Researcher: How does an antibody hold a surface that mixes charged side chains, hydrophobic patches and backbone groups, where any polar atom it buries needs a partner to replace water? The target is a flavodoxin from Eubacteriales.

Target sequence: MSKTILVLTGSPRQGGNSDLMAEAFIQGAQSQGHRILRFDAGRKKVTGCVACKTCFSTGHPCSYQDDFEEFASCLRQADTLAIFTPLYWFSFPAQVKAAIDRMYSFFCSGTKLPVKESFMVICCELPDPSACDGAVTTYHKIADIMKWEDRGHIVVPGVGEPGDVLRTPAVDGMRRIGEAI

Starting Fv: VH: DVQLQESGPSLVKPSQTLSLTCSVTGDSIDRTYWSWIRKFPGNRLEYMGYVISDGYTYYNPSLKSRISITRDTSKNQYYLDLNSVTTEDTATYYCANANLEYWGQGTLVTVSA VL: DIVLTQSPATLSVTPGNSVSLSCRASQSVQVILHWYQQKSHESPRLLIKYASELESGIPSRFRGRGRGTRFRLSINSVETEDFGMYFCQQESSMPYTFGGGTKLEIK

Computed backbone of the complex, before any changes:
Amino acid sequence: MSKTILVLTGSPRQGGNSDLMAEAFIQGAQSQGHRILRFDAGRKKVTGCVACKTCFSTGHPCSYQDDFEEFASCLRQADTLAIFTPLYWFSFPAQVKAAIDRMYSFFCSGTKLPVKESFMVICCELPDPSACDGAVTTYHKIADIMKWEDRGHIVVPGVGEPGDVLRTPAVDGMRRIGEAI
Amino acid sequence: DVQLQESGPSLVKPSQTLSLTCSVTGDSIDRTYWSWIRKFPGNRLEYMGYVISDGYTYYNPSLKSRISITRDTSKNQYYLDLNSVTTEDTATYYCANANLEYWGQGTLVTVSA
Amino acid sequence: DIVLTQSPATLSVTPGNSVSLSCRASQSVQVILHWYQQKSHESPRLLIKYASELESGIPSRFRGRGRGTRFRLSINSVETEDFGMYFCQQESSMPYTFGGGTKLEIK
């Protein structure tokens, strides 16, 4: 059955390790006829939520208009949220976290998102995968409170330079996950 | 094709350090990561850890205070040191590449008084 | 740690018959699950990667399927060379872990 999959990426640059993994996943998913929506948060202008509680007061998901409008539009169409991000300072890059924070607008408005399931892939320069524990815990708590079916997470450690992930099995794994989604 | 070969002593006394070498041909160990795995009597496999291209390591928490994995890129070799061994460390030790597609032949190390 | 439970522990089969081996993960590993064969005095040999991708050089009588927490390895028309140990292994989360194995033996 065809799904609409929103791919949220956190890399600030095209061709980074998490971006390469996302591209492989997308190729796998598209080979099975799934529709892909993509939001590259690391290359967008999304500010953090300021808790003003004026969501939808202007007819838009947030009264503060920036690239979150695009992300909100994608979220309202998606069956699956797939997060592909590097680790920055033991957590998500700021722009990924800002986009996620702004989803509060849907709670405030009572708008129900069609997203039914999620997973996260995160990569880091450090060799110890426990470096990602904070981001991983945060992701799982988000999926739990949102009542998404949590398809799990994958940590790809030891990849510091753009393209390092190509020397690991992770890219093939992402393509196969896409084919199986 | 990548080939890996373990070498080292087959008998180690309790409380000593088990030291093994993996010699790699057909690929450079200064790329990606390189693993050690062991198989106990009774067919239980345990992933021990790896060393990555810049010399940093990951160790299975079950071994954390006793294990050291190092490398010598000029010899295209990497090494396992397991300190303070007991008879429970008797196993066949394997080296393997990052995706565990290529394994060495394995070397049985017996820990016995 | 992710626990992989293989069943049965031992499977006796007459050559020519087909078998199916089970691997269950304690949490989702998506499709990042691999199958190895190990015969006596040999290193593990990769058979199936990513749950279902047949490794180059492996006979087509081997077939893998599954995702998430439940996986199976099937062997159509078992040949005498197929007897030995079979392990599943997850590469989704460190530490990587292996199942306890299934011994495939002649009936």

Modeller: All structures and outcomes here are computed, with binding judged from a predicted interface rather than by experiment. Binder residues carry HC or LC for heavy or light chain, numbered sequentially along each; unprefixed residues are the target's. Each step is compared with the incumbent, the best design so far.

Researcher: What comes of HC Tyr33 to Asn, HC Ser53 to Asn and LC Ser93 to Asn?

Modeller: Predicted affinity rises, and this becomes the incumbent. LC Ser93 only grazes His153, whereas Asn hydrogen-bonds to the backbone of His153 and Val155. An amide can both donate and accept, which suits an exposed strand. HC Asn53 turns a faint contact with Arg167 into packing and a hydrogen bond, while HC position 33 stays peripheral. The edits share the credit.

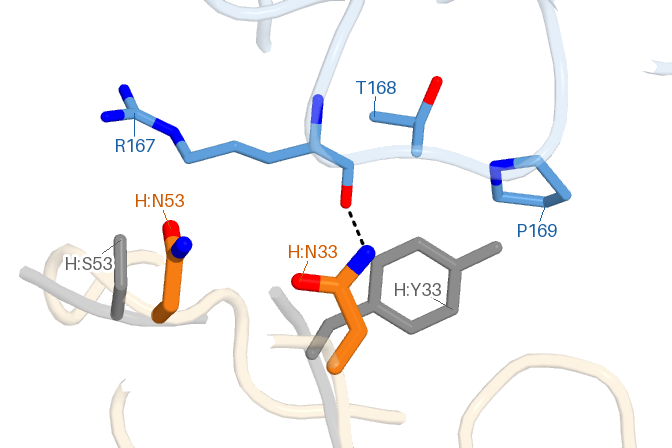
HC Tyr33 to Asn and HC Ser53 to Asn near Arg167, Thr168 and Pro169, with the old binder laid onto the new pose, old side chains gray, new ones orange and target residues blue. Throughout, dashed lines are the polar contacts of just the one model drawn; the description keeps to bonds found in a majority of the models.

Researcher: Next, HC Asn33 to His, LC Ser28 to Gly and LC Asn93 to Lys?

Modeller: That is far inferior by the score. No reliable pose emerges, so the new contacts are unknown. The edits remove the side chains bonded to the backbone of Arg151, His153 and Val155, a plausible cause.

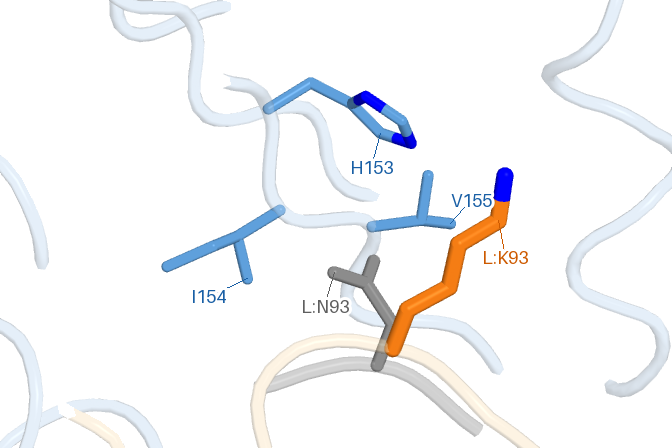
LC Asn93 to Lys beside His153, Ile154 and Val155, laid onto the earlier design's pose.

Researcher: And HC Thr57 to Tyr with LC Gln30 to Trp?

Modeller: The pair is predicted to be neutral, so the incumbent stays. HC Tyr57 rests on Pro127, and LC Trp30 spreads from Ile177 across Phe119 and residues 151 to 154. However, LC positions 28 and 30 both lose their hydrogen bonds to the Arg151 backbone, perhaps cancelling the extra packing.

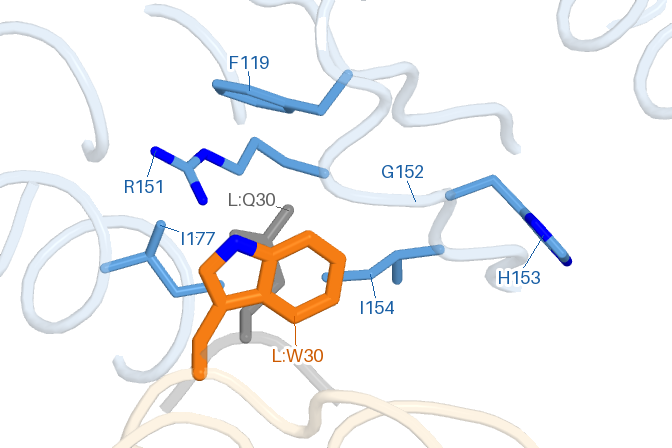
LC Gln30 to Trp among Phe119, Arg151, Gly152, His153, Ile154 and Ile177.

Researcher: What about LC Ser28 to Gly and LC Tyr50 to Trp?

Modeller: This variant is predicted to bind much worse. Glycine gives up the bond to the Arg151 backbone. LC Trp50 still meets Asp172 and Arg176, but loses tyrosine's hydrogen bond to Asp172 and its fit against Gly173. Either edit could be responsible.

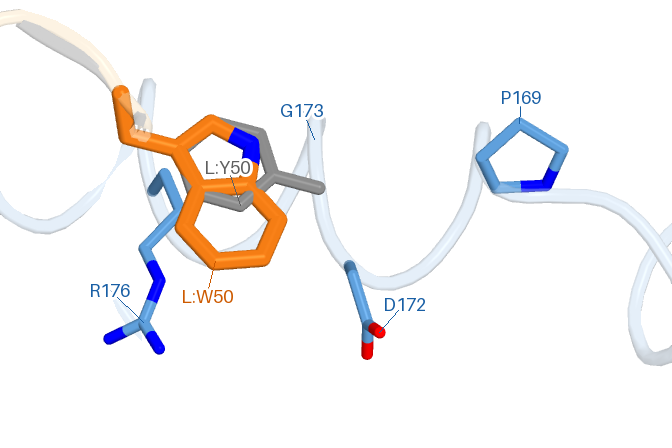
LC Tyr50 to Trp near Pro169, Asp172, Gly173 and Arg176.

Researcher: Suppose we take LC Ser92 to Ala and LC Asn93 to Ser?

Modeller: Predicted affinity falls steeply. LC position 92 brushes Ile154 and Val155 either way, but LC Ser93 makes no lasting contact. Serine is probably too short to replace asparagine's bonds to the strand.

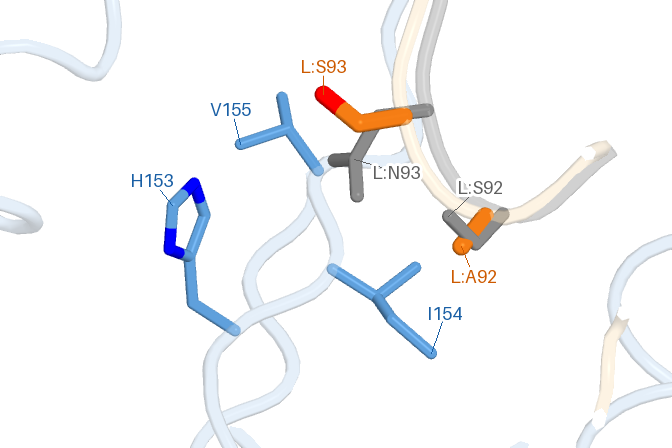
LC Asn93 to Ser and LC Ser92 to Ala beside His153, Ile154 and Val155.

Researcher: How do LC Ser28 to Asn and LC Asn93 to Leu fare?

Modeller: They are predicted to be strongly deleterious, and the pose becomes uncertain. Leucine is about asparagine's size, but its side chain cannot hydrogen-bond, which suggests that shape alone is insufficient. The effect of LC Asn28 cannot be separated.

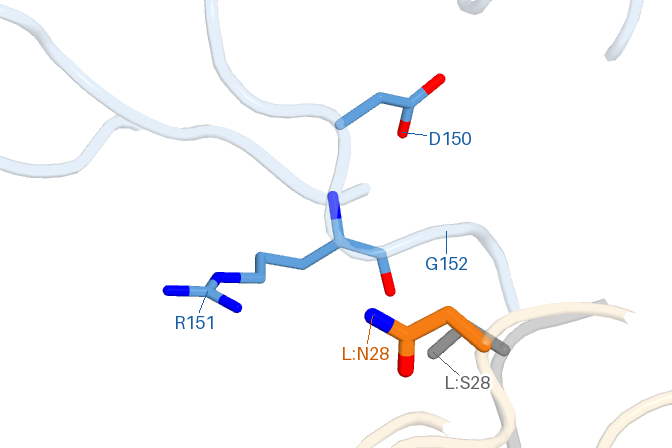
LC Ser28 to Asn near Asp150, Arg151 and Gly152.

Researcher: Then HC Tyr56 to Arg with LC Ser92 to Ala?

Modeller: This is superior by the score, and both edits carry forward. HC Tyr56 has no stable contact, while the long, flexible arginine lies against Pro127 and hydrogen-bonds to the Glu125 backbone. HC Tyr50 also gains a bond to the Pro127 backbone. LC Ala92 changes little locally, so arginine is the likelier contributor. Alanine's tolerance here also points to LC Ser93 as the earlier problem.

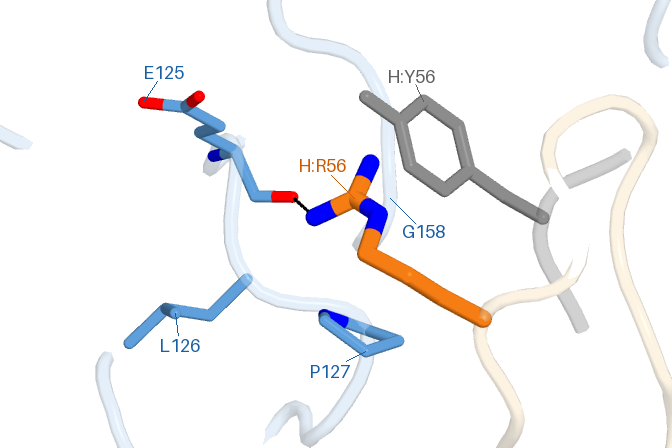
HC Tyr56 to Arg beside Glu125, Leu126, Pro127 and Gly158.

Researcher: What happens with HC Tyr50 to Phe, HC Arg56 to Gly and LC Tyr50 to Phe?

Modeller: The predicted binding is far worse. Both HC positions let go of the target, losing their bonds to the Pro127 and Glu125 backbone. LC Phe50 keeps tyrosine's packing on Asp172, Gly173 and Arg176, so the visible damage lies mainly with the HC.

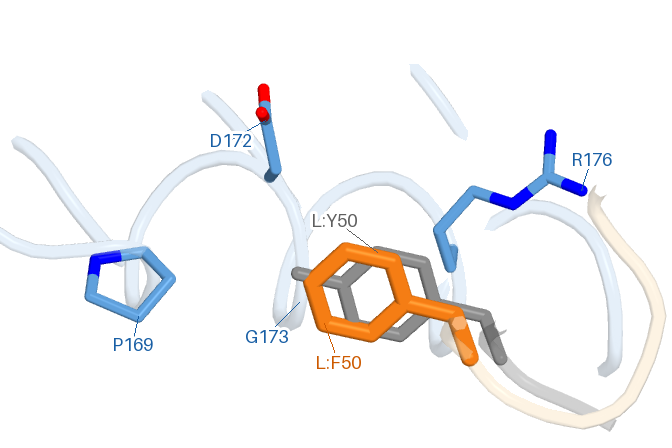
LC Tyr50 to Phe near Pro169, Asp172, Gly173 and Arg176.

Researcher: And HC Arg31 to Tyr, LC Ile32 to Val and LC Tyr50 to Phe?

Modeller: Predicted affinity falls sharply. LC Ile32 sits snugly on Gly173 and Ile177, but valine, one carbon smaller, only skims Ile154 and Ile177. HC position 31 remains marginal near Arg167, and LC Phe50 keeps its packing. Underfilling at LC position 32 may matter, though the missing tyrosine hydroxyl could too.

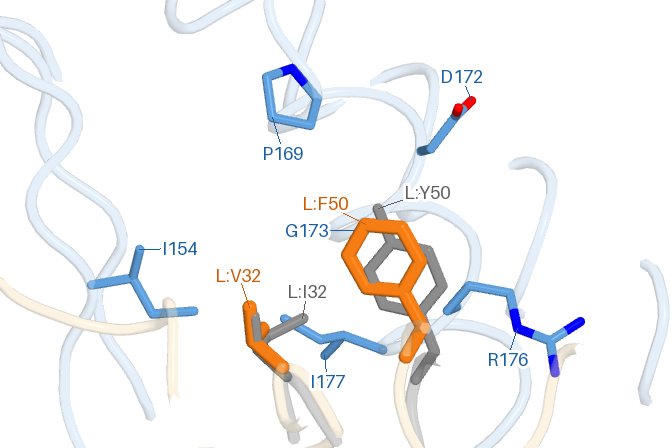
LC Tyr50 to Phe and LC Ile32 to Val near Ile154, Asp172, Gly173, Arg176 and Ile177.

Researcher: What of HC Arg31 to Gln, LC Ile32 to Gln and LC Tyr50 to Phe?

Modeller: That set is inferior by the score. LC Gln32 reaches Ile154 and Ile177 but leaves Gly173, and its polar amide probably suits those hydrocarbon neighbours poorly. LC Phe50 slips off Asp172, while HC Gln31 hardly engages Arg167.

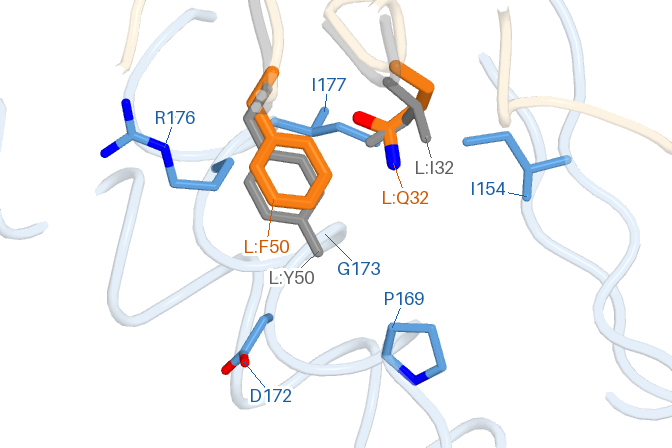
LC Tyr50 to Phe and LC Ile32 to Gln near Ile154, Asp172, Gly173, Arg176 and Ile177.

Researcher: How about LC Ile32 to Phe and LC Tyr50 to Lys?

Modeller: Together they are predicted to be severely deleterious, with no trustworthy pose. Both original residues cover Gly173. A rigid ring might crowd that spot, and lysine would bring positive charge near Arg176, but these remain guesses.

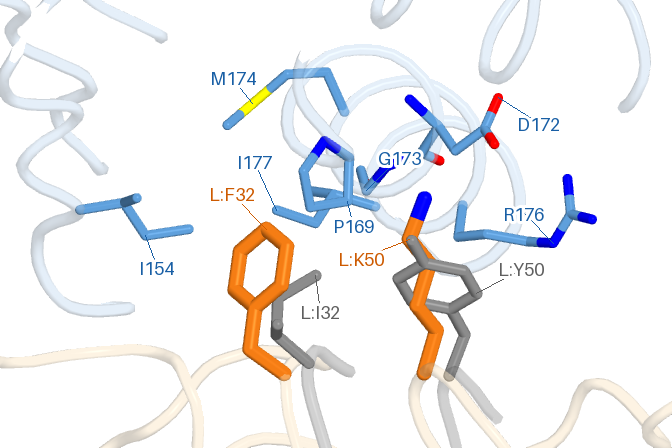
LC Ile32 to Phe and LC Tyr50 to Lys near Ile154, Gly173, Arg176 and Ile177, laid onto the earlier design's pose.

Researcher: Now HC Thr32 to Gly, HC Asn99 to Asp and LC Asn93 to Ser?

Modeller: The design is predicted to bind far worse. HC Gly32 loses threonine's bond to the Arg167 backbone, and LC Ser93 merely grazes His153 where asparagine bonds to the strand. HC Asp99 keeps the contact with Pro169. Lost backbone bonds again look the likely cost.

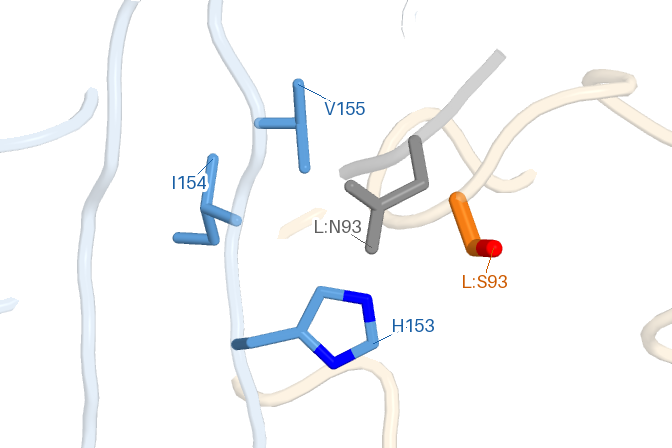
LC Asn93 to Ser beside His153, Ile154 and Val155.

Researcher: What do LC Tyr50 to His and LC Met94 to Trp do?

Modeller: Predicted affinity falls. The smaller LC His50 retains Asp172 and Arg176 but leaves Gly173, while LC Trp94 meets Pro129 as methionine does. HC Tyr50 and HC Arg56 also lose their hold on the loop at Glu125 and Pro127, suggesting that the binder shifts.

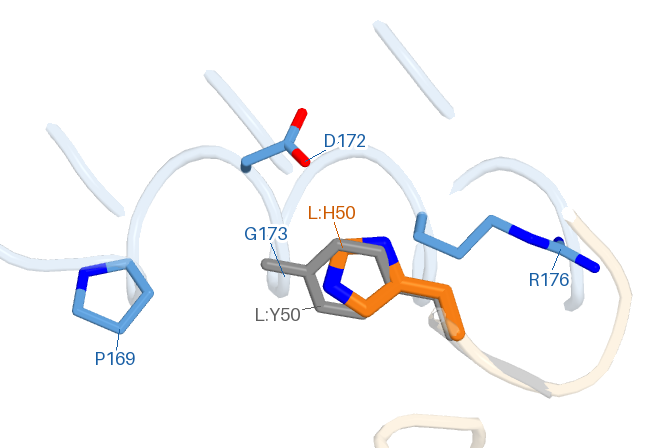
LC Tyr50 to His near Pro169, Asp172, Gly173 and Arg176.

Researcher: And HC Tyr50 to Val, LC Ile32 to Thr and LC Glu53 to Asp?

Modeller: By the score, these are inferior. LC Asp53 preserves the salt bridge to Arg176. But HC Val50 loses the bond to the Pro127 backbone, and the small, polar LC Thr32 trades packing on Gly173 and Ile177 for a faint touch on Ile177. Those losses are the likelier causes.

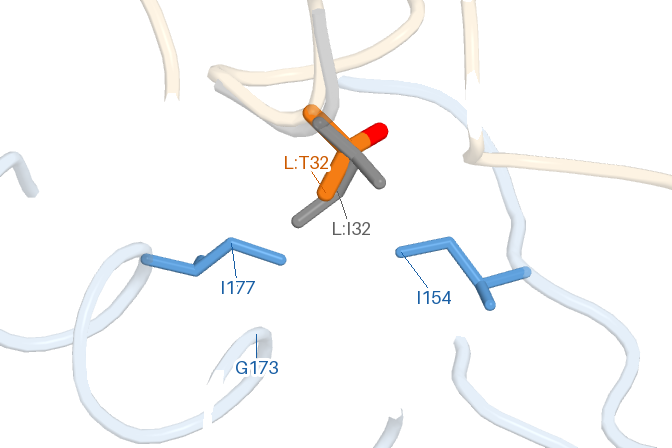
LC Ile32 to Thr near Ile154, Gly173 and Ile177.

Researcher: What about HC Ile52 to Asn with LC Ile32 to Leu?

Modeller: The combination is predicted to be beneficial and becomes the incumbent. LC Leu32 keeps Gly173 and Ile177 and adds Ile154. Branching one carbon farther out, leucine seems to fit better between strand and helix. HC position 52 only brushes Gly158 either way, but an indirect contribution is possible, since HC contacts shift from Pro127 toward Arg167 and Pro169.

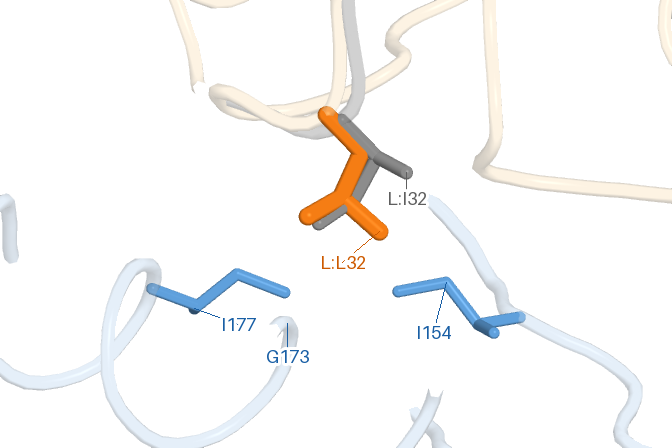
LC Ile32 to Leu among Ile154, Gly173 and Ile177.

Researcher: And HC Asn52 to Tyr, LC Gln30 to Arg and LC Asn93 to Phe?

Modeller: Predicted affinity drops heavily, and no dependable pose forms. Phenylalanine cannot reproduce asparagine's bonds to His153 and Val155, and LC Arg30 would put a charge where glutamine rests on Ile177. Bulk at HC position 52 may also contribute.

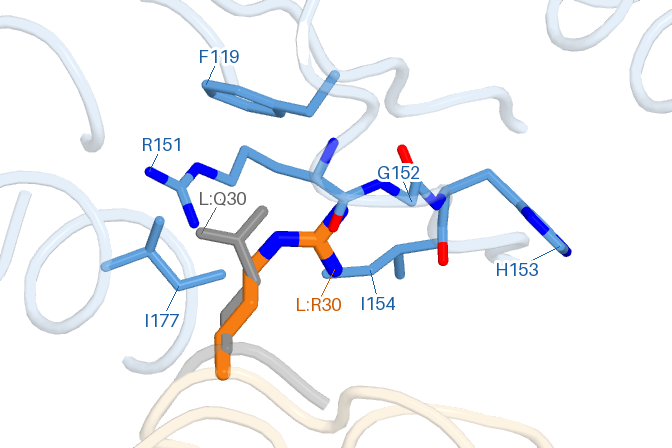
LC Gln30 to Arg near Phe119, Arg151, His153, Ile154 and Ile177.

Researcher: Which design comes out best overall?

Modeller: The incumbent, carrying HC Asn33, HC Asn52, HC Asn53, HC Arg56, LC Leu32, LC Ala92 and LC Asn93. It is predicted to bind far better than the start, with a confidently modelled interface.

Final Fv: VH: DVQLQESGPSLVKPSQTLSLTCSVTGDSIDRTNWSWIRKFPGNRLEYMGYVNNDGRTYYNPSLKSRISITRDTSKNQYYLDLNSVTTEDTATYYCANANLEYWGQGTLVTVSA VL: DIVLTQSPATLSVTPGNSVSLSCRASQSVQVLLHWYQQKSHESPRLLIKYASELESGIPSRFRGRGRGTRFRLSINSVETEDFGMYFCQQEANMPYTFGGGTKLEIK

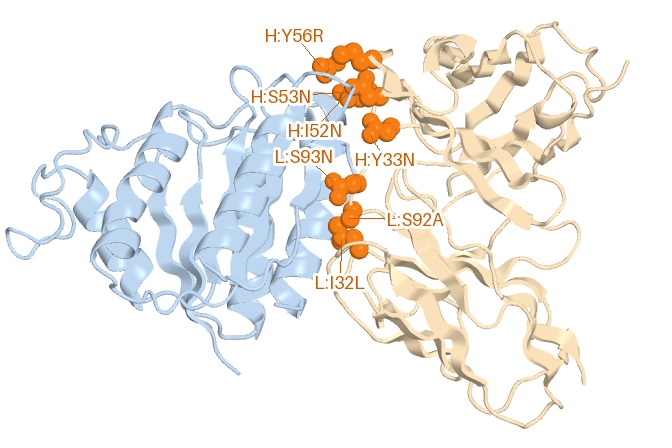
The whole final complex, with the target pale blue, the binder pale orange and side chains that differ from the start as orange spheres.

Researcher: So what does this target want from a binder?

Modeller: The predictions favor hydrogen bonds to its backbone combined with well-fitted packing, though every step bundles edits, so individual roles are inferred. The clearest preference is for LC Asn93, bonding to His153 and Val155, with LC Ser28 bonding to Arg151 nearby. Along the helix, they favor the aliphatic LC Leu32 against Ile154, Gly173 and Ile177, the aromatic LC Tyr50 over Asp172, Gly173 and Arg176, and an acid at LC position 53 for Arg176. HC Arg56 supplies reach and charge, in the final model bonding to the Glu125 and Gly158 backbone and forming a salt bridge with Asp164. HC Thr32 and HC Asn53 lie against Arg167.

The predictions argue against replacing LC Asn93 or LC Tyr50, against small, polar or aromatic residues at LC position 32, and against adding bulk at the expense of backbone hydrogen bonds.